Designing a nanobody against an Ancylobacter addiction module component

The target is an addiction module component from Ancylobacter: MMNSNVEHRARALCAIDAQMAAVPSDEIPALVERLWPVAALEMSGGAVESDTPQPADLAERMSEYQRLKR

The starting nanobody, numbered sequentially along its chain, is: EVQLVESGGGVVQPGGSLRLSCAASGFTFSDDIYYWYRQAAGIERELIATIRPGGSTFYVDSVKGRFTISRDNSENTMYLQMNSLRAEDTGLYYCARLLDYDTIEFYWGQGTLVTVSS

In silico complex, binder last:
């Protein structure tokens, strides 16, 4: 299995970001499940050598994450 | 040992500005994610801003456009520039480092007091 430390930290960051964006608490788990790979990239400063999965629609998820932070 | 020390708080009139600092020591500052929280009397601490290792920032709606978080990795220091201050911004301001990702536990500084008052 992938290194759970990276995934674990990324999921926590993603949840905190969702709270900052005022996402309803009951929607946060689904948002985290979808967007945690993007949060992992933010933790690494954008480095691509992360242990993070690379879903086929990563670019779309990155756009979604940026809209969340606006 | 790990330390976070806030400074820059004070008394200012509505519409004024303050710049808070958070000096870190005892670890590599550039690798971690840092937060600013604030706490008004009788209220739980409120997350207001965060900055990531790559410099990406994020703010809650109540401070967007008025507050700017930044970092200087060569000085191991994070900053919060607060503009257009309002009475509701009054409170104790903490910098924080995420310590435990399971329980969302933070290491906190002692805080610096900001009072916005006519």
């Amino acid at each position: 299995m992938m290194n759970s430390n990276v995934e674990h930290r990324a999921r926590a960051l993603c949840a905190i970001d969702a709270q900052m964006a005022a996402v309803p608490s009951d929607e946060i788990p689904a948002l985290v499940e979808r967007l945690w790979p993007v949060a992992a990239l933010e933790m690494s400063g954008g480095a691509v050598e992360s242990d993070t999965p690379q879903p086929a629609d990563l670019a779309e998820r990155m756009s979604e994450y940026q809209r969340l932070k606006r | 040992e790990v330390q976070l020390v806030e400074s820059g708080g004070g008394v200012v009139q509505p519409g004024g500005s303050l710049r808070l600092s958070c000096a870190a020591s005892g670890f590599t500052f550039s690798d971690d994610i840092y937060y600013w929280y604030r706490q008004a009397a009788g209220i739980e601490r409120e997350l207001i801003a965060t900055i990531r290792p790559g410099g990406s920032t994020f703010y809650v709606d109540s401070v967007k456009g008025r507050f700017t978080i930044s970092r200087d990795n060569s000085e191991n220091t994070m900053y919060l520039q607060m503009n257009s201050l309002r009475a509701e911004d009054t409170g104790l301001y903490y910098c924080a480092r995420l310590l435990d990702y399971d329980t969302i536990e933070f290491y906190w500084g002692q805080g610096t007091l900001v009072t916005v008052s006519s």

All structures and outcomes here are computed rather than measured, so read every effect on binding as a prediction.

With I33M + F58N in place, the binder is predicted to underperform the starting nanobody, which remains the working design. Before mutation, its I33 in CDR1 rests against target L13, and its F58 in CDR2 lies across target D17, M20, A21 and K69. The candidate cannot be placed reliably on the target, so its new contacts are unknown. Trading a broad ring for a small amide may cost packing, but either mutation could be responsible.

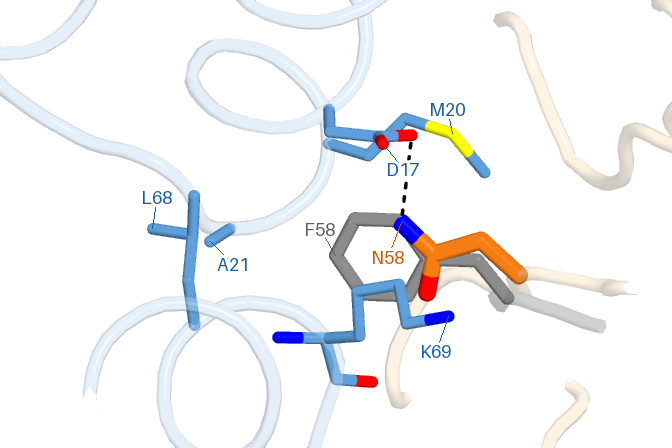
F58N is shown with the old side chain in gray, the new one in orange, and target D17, M20, A21, L68 and K69 in blue. In every panel, a dashed line is a polar contact in that particular model; the text goes by what most predictions agree on, which may be fewer bonds.

In the R52H + D102I candidate, the modelled interaction with the target is weakened. Binder R52 normally forms salt bridges with target D17 and E42 and leans on L13, while D102 in CDR3 hydrogen-bonds to target H8. No dependable arrangement emerges after the mutations. Histidine is shorter than arginine and mostly neutral, and an isoleucine side chain cannot hydrogen-bond, so both polar attachments are plausibly at risk.

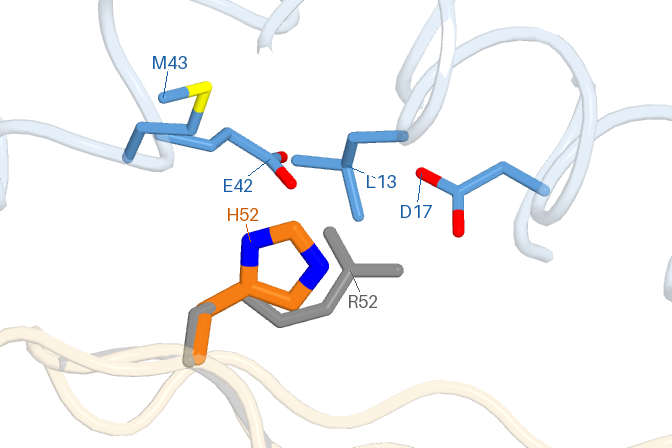
R52H is overlaid on the working design's pose, beside target L13, D17, E42 and M43.

In comparison to the working design, the binder carrying I33M + Y101L shows a predicted loss of affinity. Its I33 had touched target L13, and its Y101 had rested on target R9 and A12 with a hydrogen bond to R9. Leucine offers neither the ring nor the hydroxyl. That may matter, although the new geometry is uncertain and I33M is again a confounding partner.

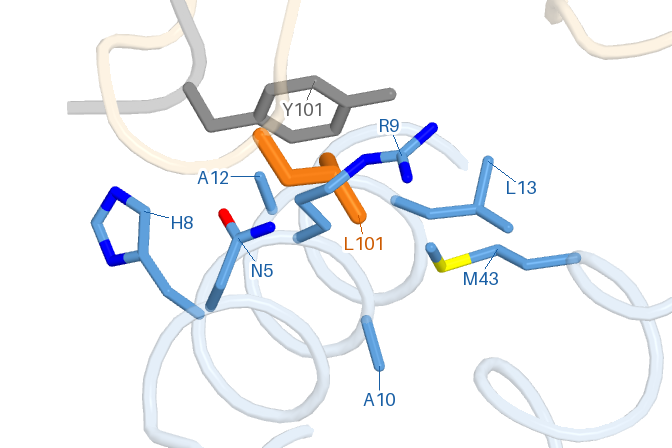
Y101L is superimposed on the working design's pose, near target residues including H8, R9, A12 and M43.

Within the binder, the T50M mutation decreases predicted affinity for the target. T50 in CDR2 sits against target M20, as do the binder's L47, F58 and V60. The model gives no trustworthy placement for the mutant. One reading is that the target already supplies the long side chain here, leaving little room for another methionine.

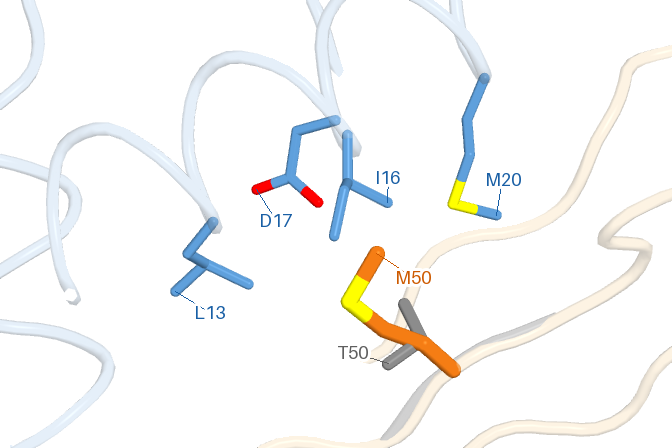
T50M is laid onto the working design's pose, with target L13, I16, D17 and M20.

With T57A in place, the binder is expected to match the working design, and the mutation is not carried forward. T57 in CDR2 only grazes target K69, and alanine makes no consistent contact. The threonine side chain therefore seems to contribute little, despite belonging to a binding loop.

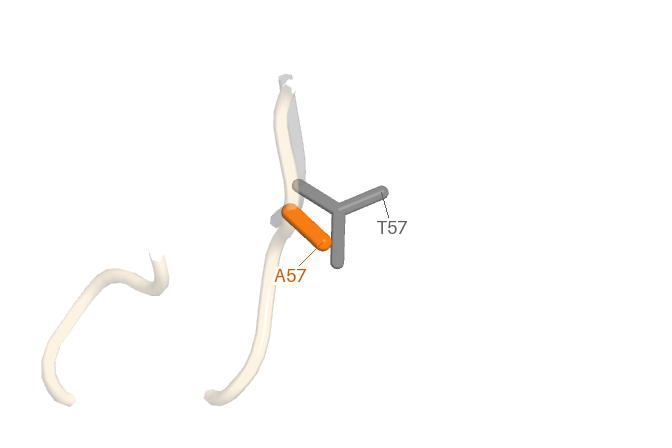
T57A is shown with no target residue near enough to draw.

In the Y35F + F58Y candidate, the computed interaction is weakened. The pair removes a hydroxyl from the CDR1 ring that meets target I16 and adds one to the CDR2 ring covering target M20 and its neighbors. How the candidate would sit is unresolved. Burying a hydroxyl without a partner can be costly, as can removing a useful one, and this comparison cannot separate the two.

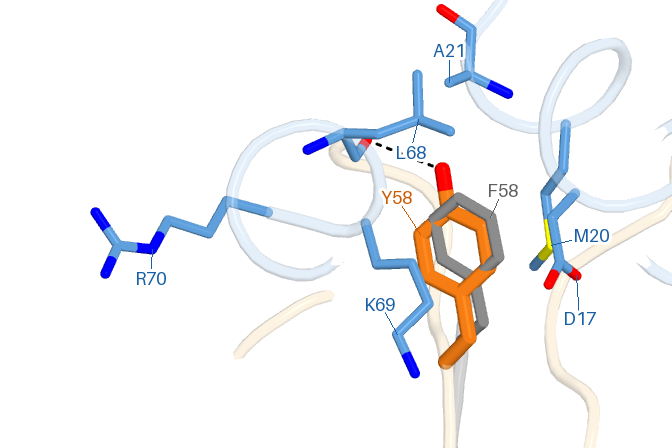
F58Y appears with target D17, M20, A21, L68, K69 and R70.

Compared with the working design, the binder carrying P53L + F58Y shows a loss of predicted affinity. Binder P53 originally just brushes target E42 and M43, and the mutant complex is too uncertain to read. Because proline restricts the backbone, replacing it could loosen CDR2 beside the salt-bridging R52. The extra hydroxyl at binder position 58 is also a suspect.

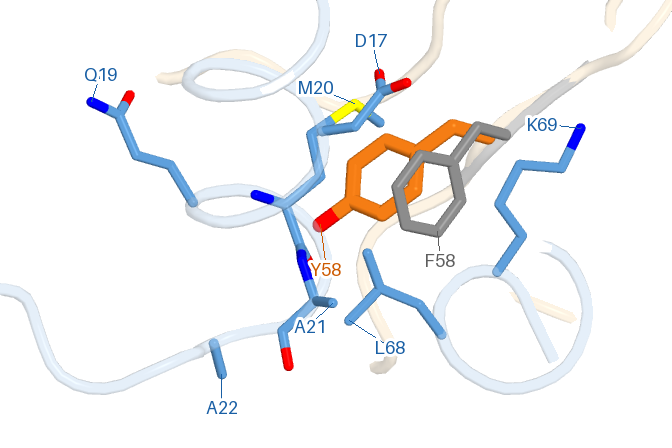
F58Y is overlaid on the working design's pose, among target residues including D17, M20, A21 and K69.

Within the binder, R52P + F106L decreases the expected affinity. Proline removes the charge that paired with target D17 and E42 and may distort CDR2, whereas F106 in CDR3 had no lasting target contact. The old contacts make position 52 the likelier cause, but there is no reliable new complex to confirm it.

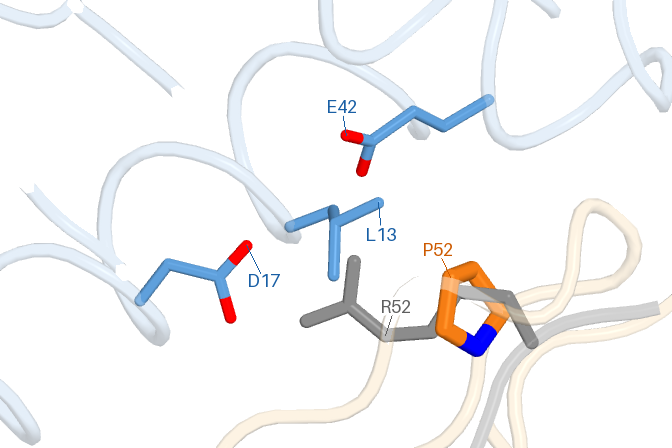
R52P is seen beside target L13, D17 and E42.

With R52K in place, the binder is predicted to fall short of the working design. Lysine keeps the positive charge, yet the candidate finds no convincing position on the target. Charge alone thus appears insufficient. Arginine's longer reach and flat, branched tip may be what lets it engage target D17 and E42 together.

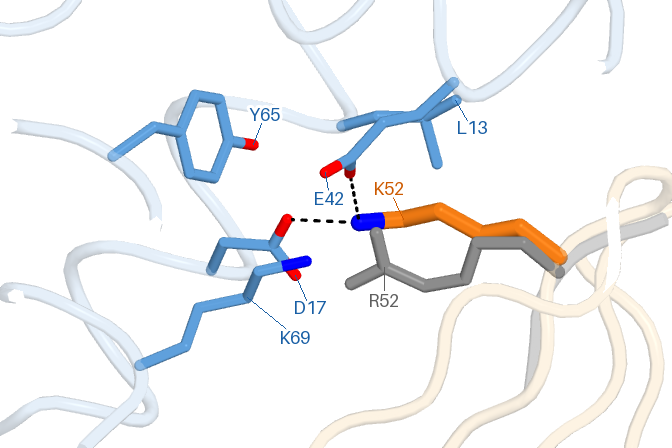
R52K is shown with target L13, D17, E42, Y65 and K69.

In the Y59R candidate, the predicted interaction is weakened. Y59 in CDR2 makes only glancing contact with target M20, and the arginine version cannot be positioned with confidence. These contacts do not explain the loss.

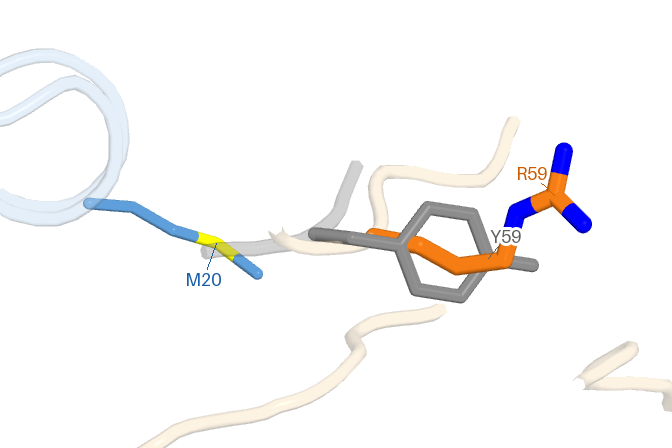
Y59R appears near target M20.

In comparison to the working design, the binder carrying S56R shows a computed loss of affinity. S56 in CDR2 hydrogen-bonds to target K69. The replacement's contacts are unknown, but arginine would bring bulk and positive charge toward a lysine that is already close to binder R52. Crowding or repulsion is a reasonable inference.

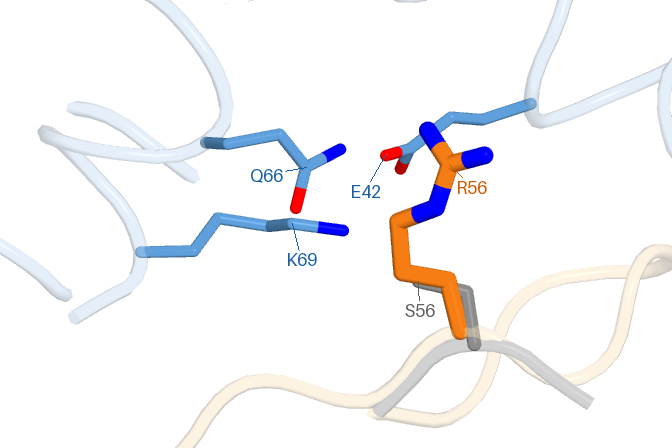
S56R is superimposed on the working design's pose, with target E42, Q66 and K69.

Within the binder, F58Y + Y101D lowers the modelled affinity. Aspartate might seem a natural partner for target R9, but it gives up the tyrosine ring that covered R9 and A12. No clear binding geometry results. F58Y, at the target's M20 patch, has now appeared repeatedly in poorer candidates, though never alone.

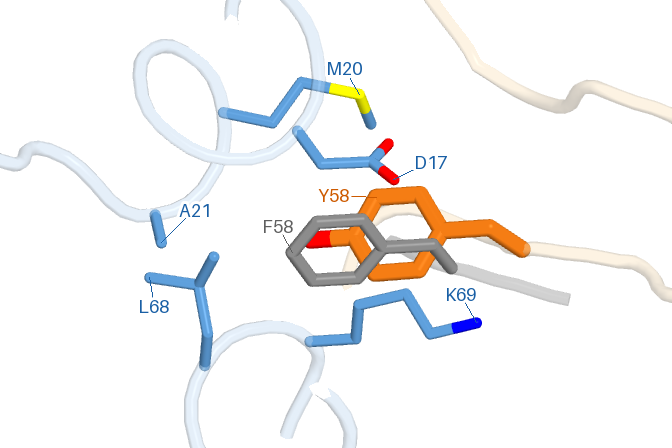
F58Y is drawn beside target D17, M20, A21, L68 and K69.

With I33L + F58E in place, the binder is expected to underperform the working design. Leucine moves the branch point of the side chain facing target L13. Glutamate puts a negative charge where a ring lay against the target's nonpolar M20 and acidic D17. Either could spoil the fit, and the model leaves the new contacts undetermined.

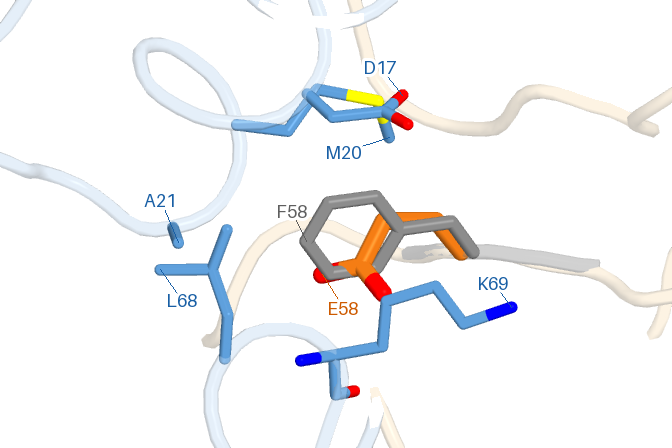
F58E is laid onto the working design's pose, with target D17, M20, A21, L68 and K69.

In the D102A candidate, the modelled interaction is weakened. Binder D102 both presses against target H8 and hydrogen-bonds to it, and without it the binder has no well-defined placement. Since this mutation comes alone, it suggests that the carboxylate is useful, probably as a partner for the histidine.

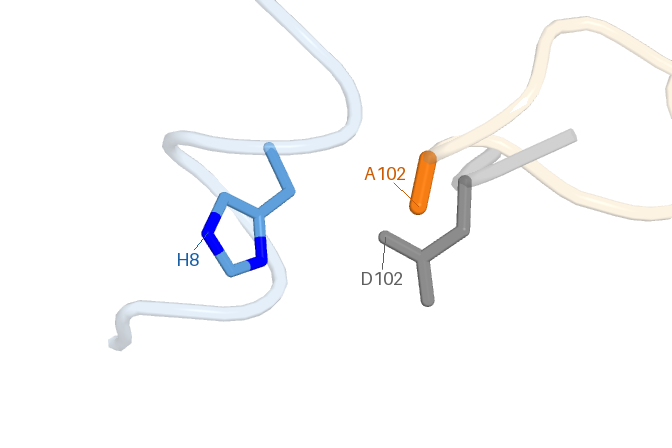
D102A is shown next to target H8.

Relative to the working design, the binder carrying Y101Q shows a predicted drop in affinity. Glutamine can form hydrogen bonds, but it lacks the flat surface that tyrosine presents to target R9 and A12. Although the mutant's contacts cannot be assigned, the result suggests that polarity is no substitute for this CDR3 ring.

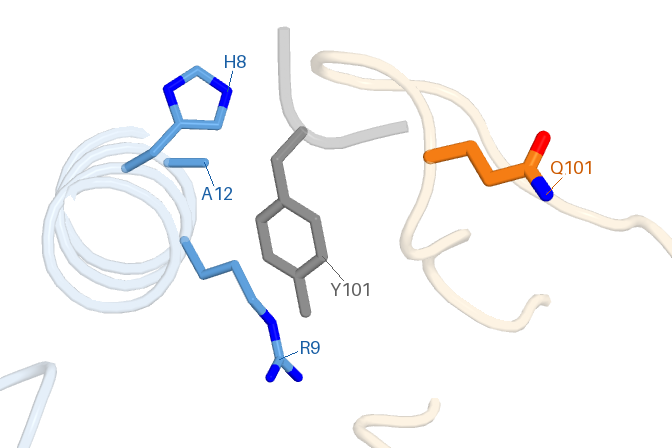
Y101Q is overlaid on the working design's pose, near target H8, R9 and A12.

Within the binder, Y34L + Y35F increases predicted affinity, and both CDR1 mutations enter the working design. Position 34 has no persistent target contact before or after, while F35 keeps the ring against target I16. Elsewhere, binder R52 gains packing against target E42, and a backbone hydrogen bond links binder T57 to target K69. Phenylalanine may better suit the nonpolar I16, or leucine may subtly reposition the loops. Neither earns the credit alone, but Y35F is evidently acceptable in this pairing, which casts more suspicion on its earlier partner, F58Y.

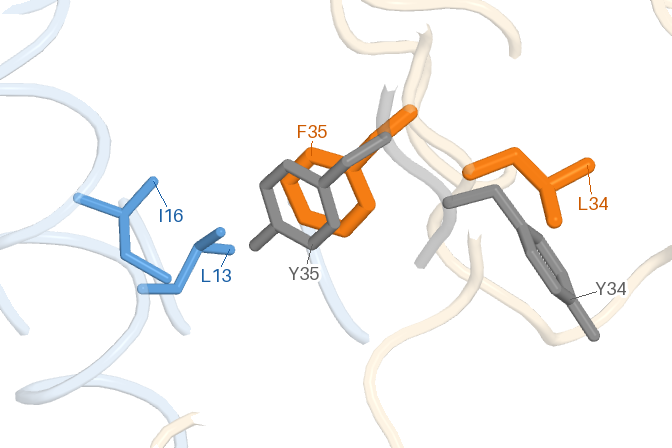
Y34L + Y35F is shown with target L13 and I16.

With I33V in place, the binder is predicted to outbind the updated working design, and valine is kept. It still meets target L13, while the backbone hydrogen bond between binder T57 and target K69 disappears, so the contacts offer no obvious reason for the gain. Valine retains isoleucine's branching next to the backbone with one carbon fewer, which may fit more comfortably. Methionine and leucine lack that branching, although both were tried only alongside other mutations.

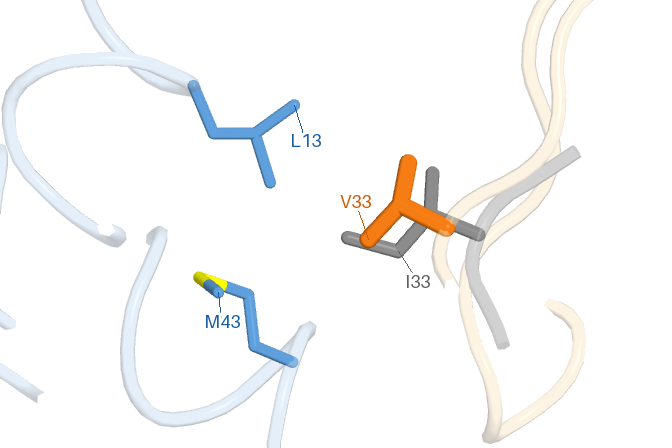
I33V appears beside target L13 and M43.

In the Y59L + L98F candidate, the computed interaction is strengthened, and the pair joins the working design. Binder position 59 still only skims target M20. In CDR3, L98 had scarcely reached target I16, whereas F98 packs against it, and binder I104 gives up its own contact with I16. The larger ring plausibly covers this hydrophobic residue better, though a contribution from Y59L cannot be excluded.

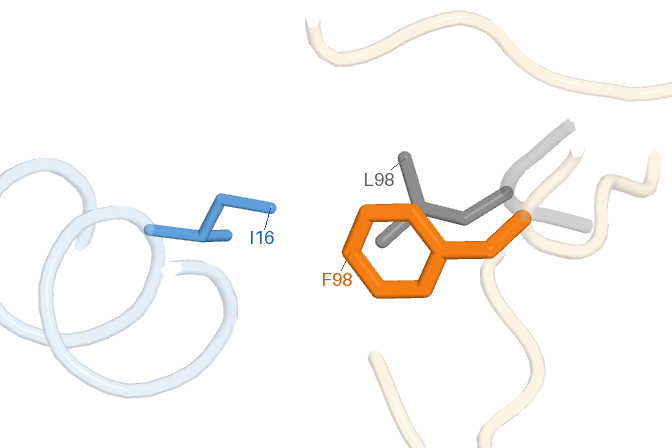
L98F is shown next to target I16.

The best design overall carries I33V + Y34L + Y35F + Y59L + L98F. It is predicted to bind far better than the starting nanobody, with moderate confidence in the modelled interface. Its sequence is: EVQLVESGGGVVQPGGSLRLSCAASGFTFSDDVLFWYRQAAGIERELIATIRPGGSTFLVDSVKGRFTISRDNSENTMYLQMNSLRAEDTGLYYCARFLDYDTIEFYWGQGTLVTVSS

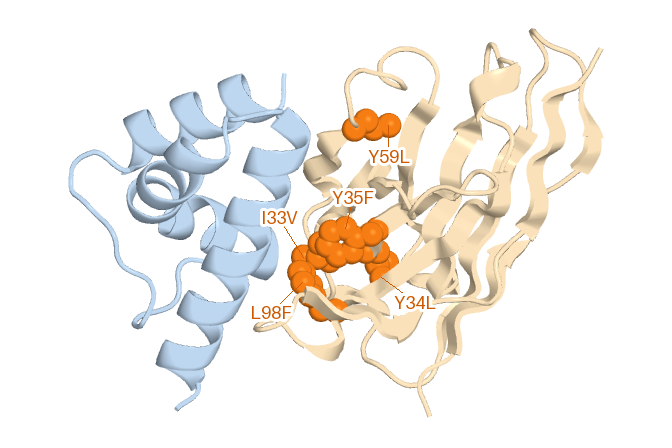
The whole final complex shows the target in pale blue, the binder in pale orange, and side chains that differ from the start as orange spheres.

For this target, the predictions favor a closely fitted nonpolar surface along the helical residues L13, I16 and M20. Binder V33 meets L13, the rings of binder F35 and F98 cover I16, and binder L47, T50, F58 and V60 gather around M20. Position 33 seems to prefer a compact branched side chain, and position 50 does better with threonine than with methionine. The phenylalanines at 35 and 98 are supported only together with the leucines at 34 and 59.

Around that surface, the predictions favor preserving the polar attachments. Binder R52 bridges target D17 and E42, the small S56 hydrogen-bonds to target E42 and K69, and D102 pairs with target H8. Binder Y101 seems best left aromatic, lying against target R9, A12 and M43 even though its original hydrogen bond is gone. Further contacts, never tested in isolation, join binder P53 to target M43, binder I104 to target A12, and binder K64 to the backbone of target K69 and R70.

The clearest binder changes to avoid, on these predictions, are lysine at 52, methionine at 50, arginine at 56 or 59, glutamine at 101 and alanine at 102. More polar replacements for F58 also look unfavorable, although that evidence comes entirely from paired mutations.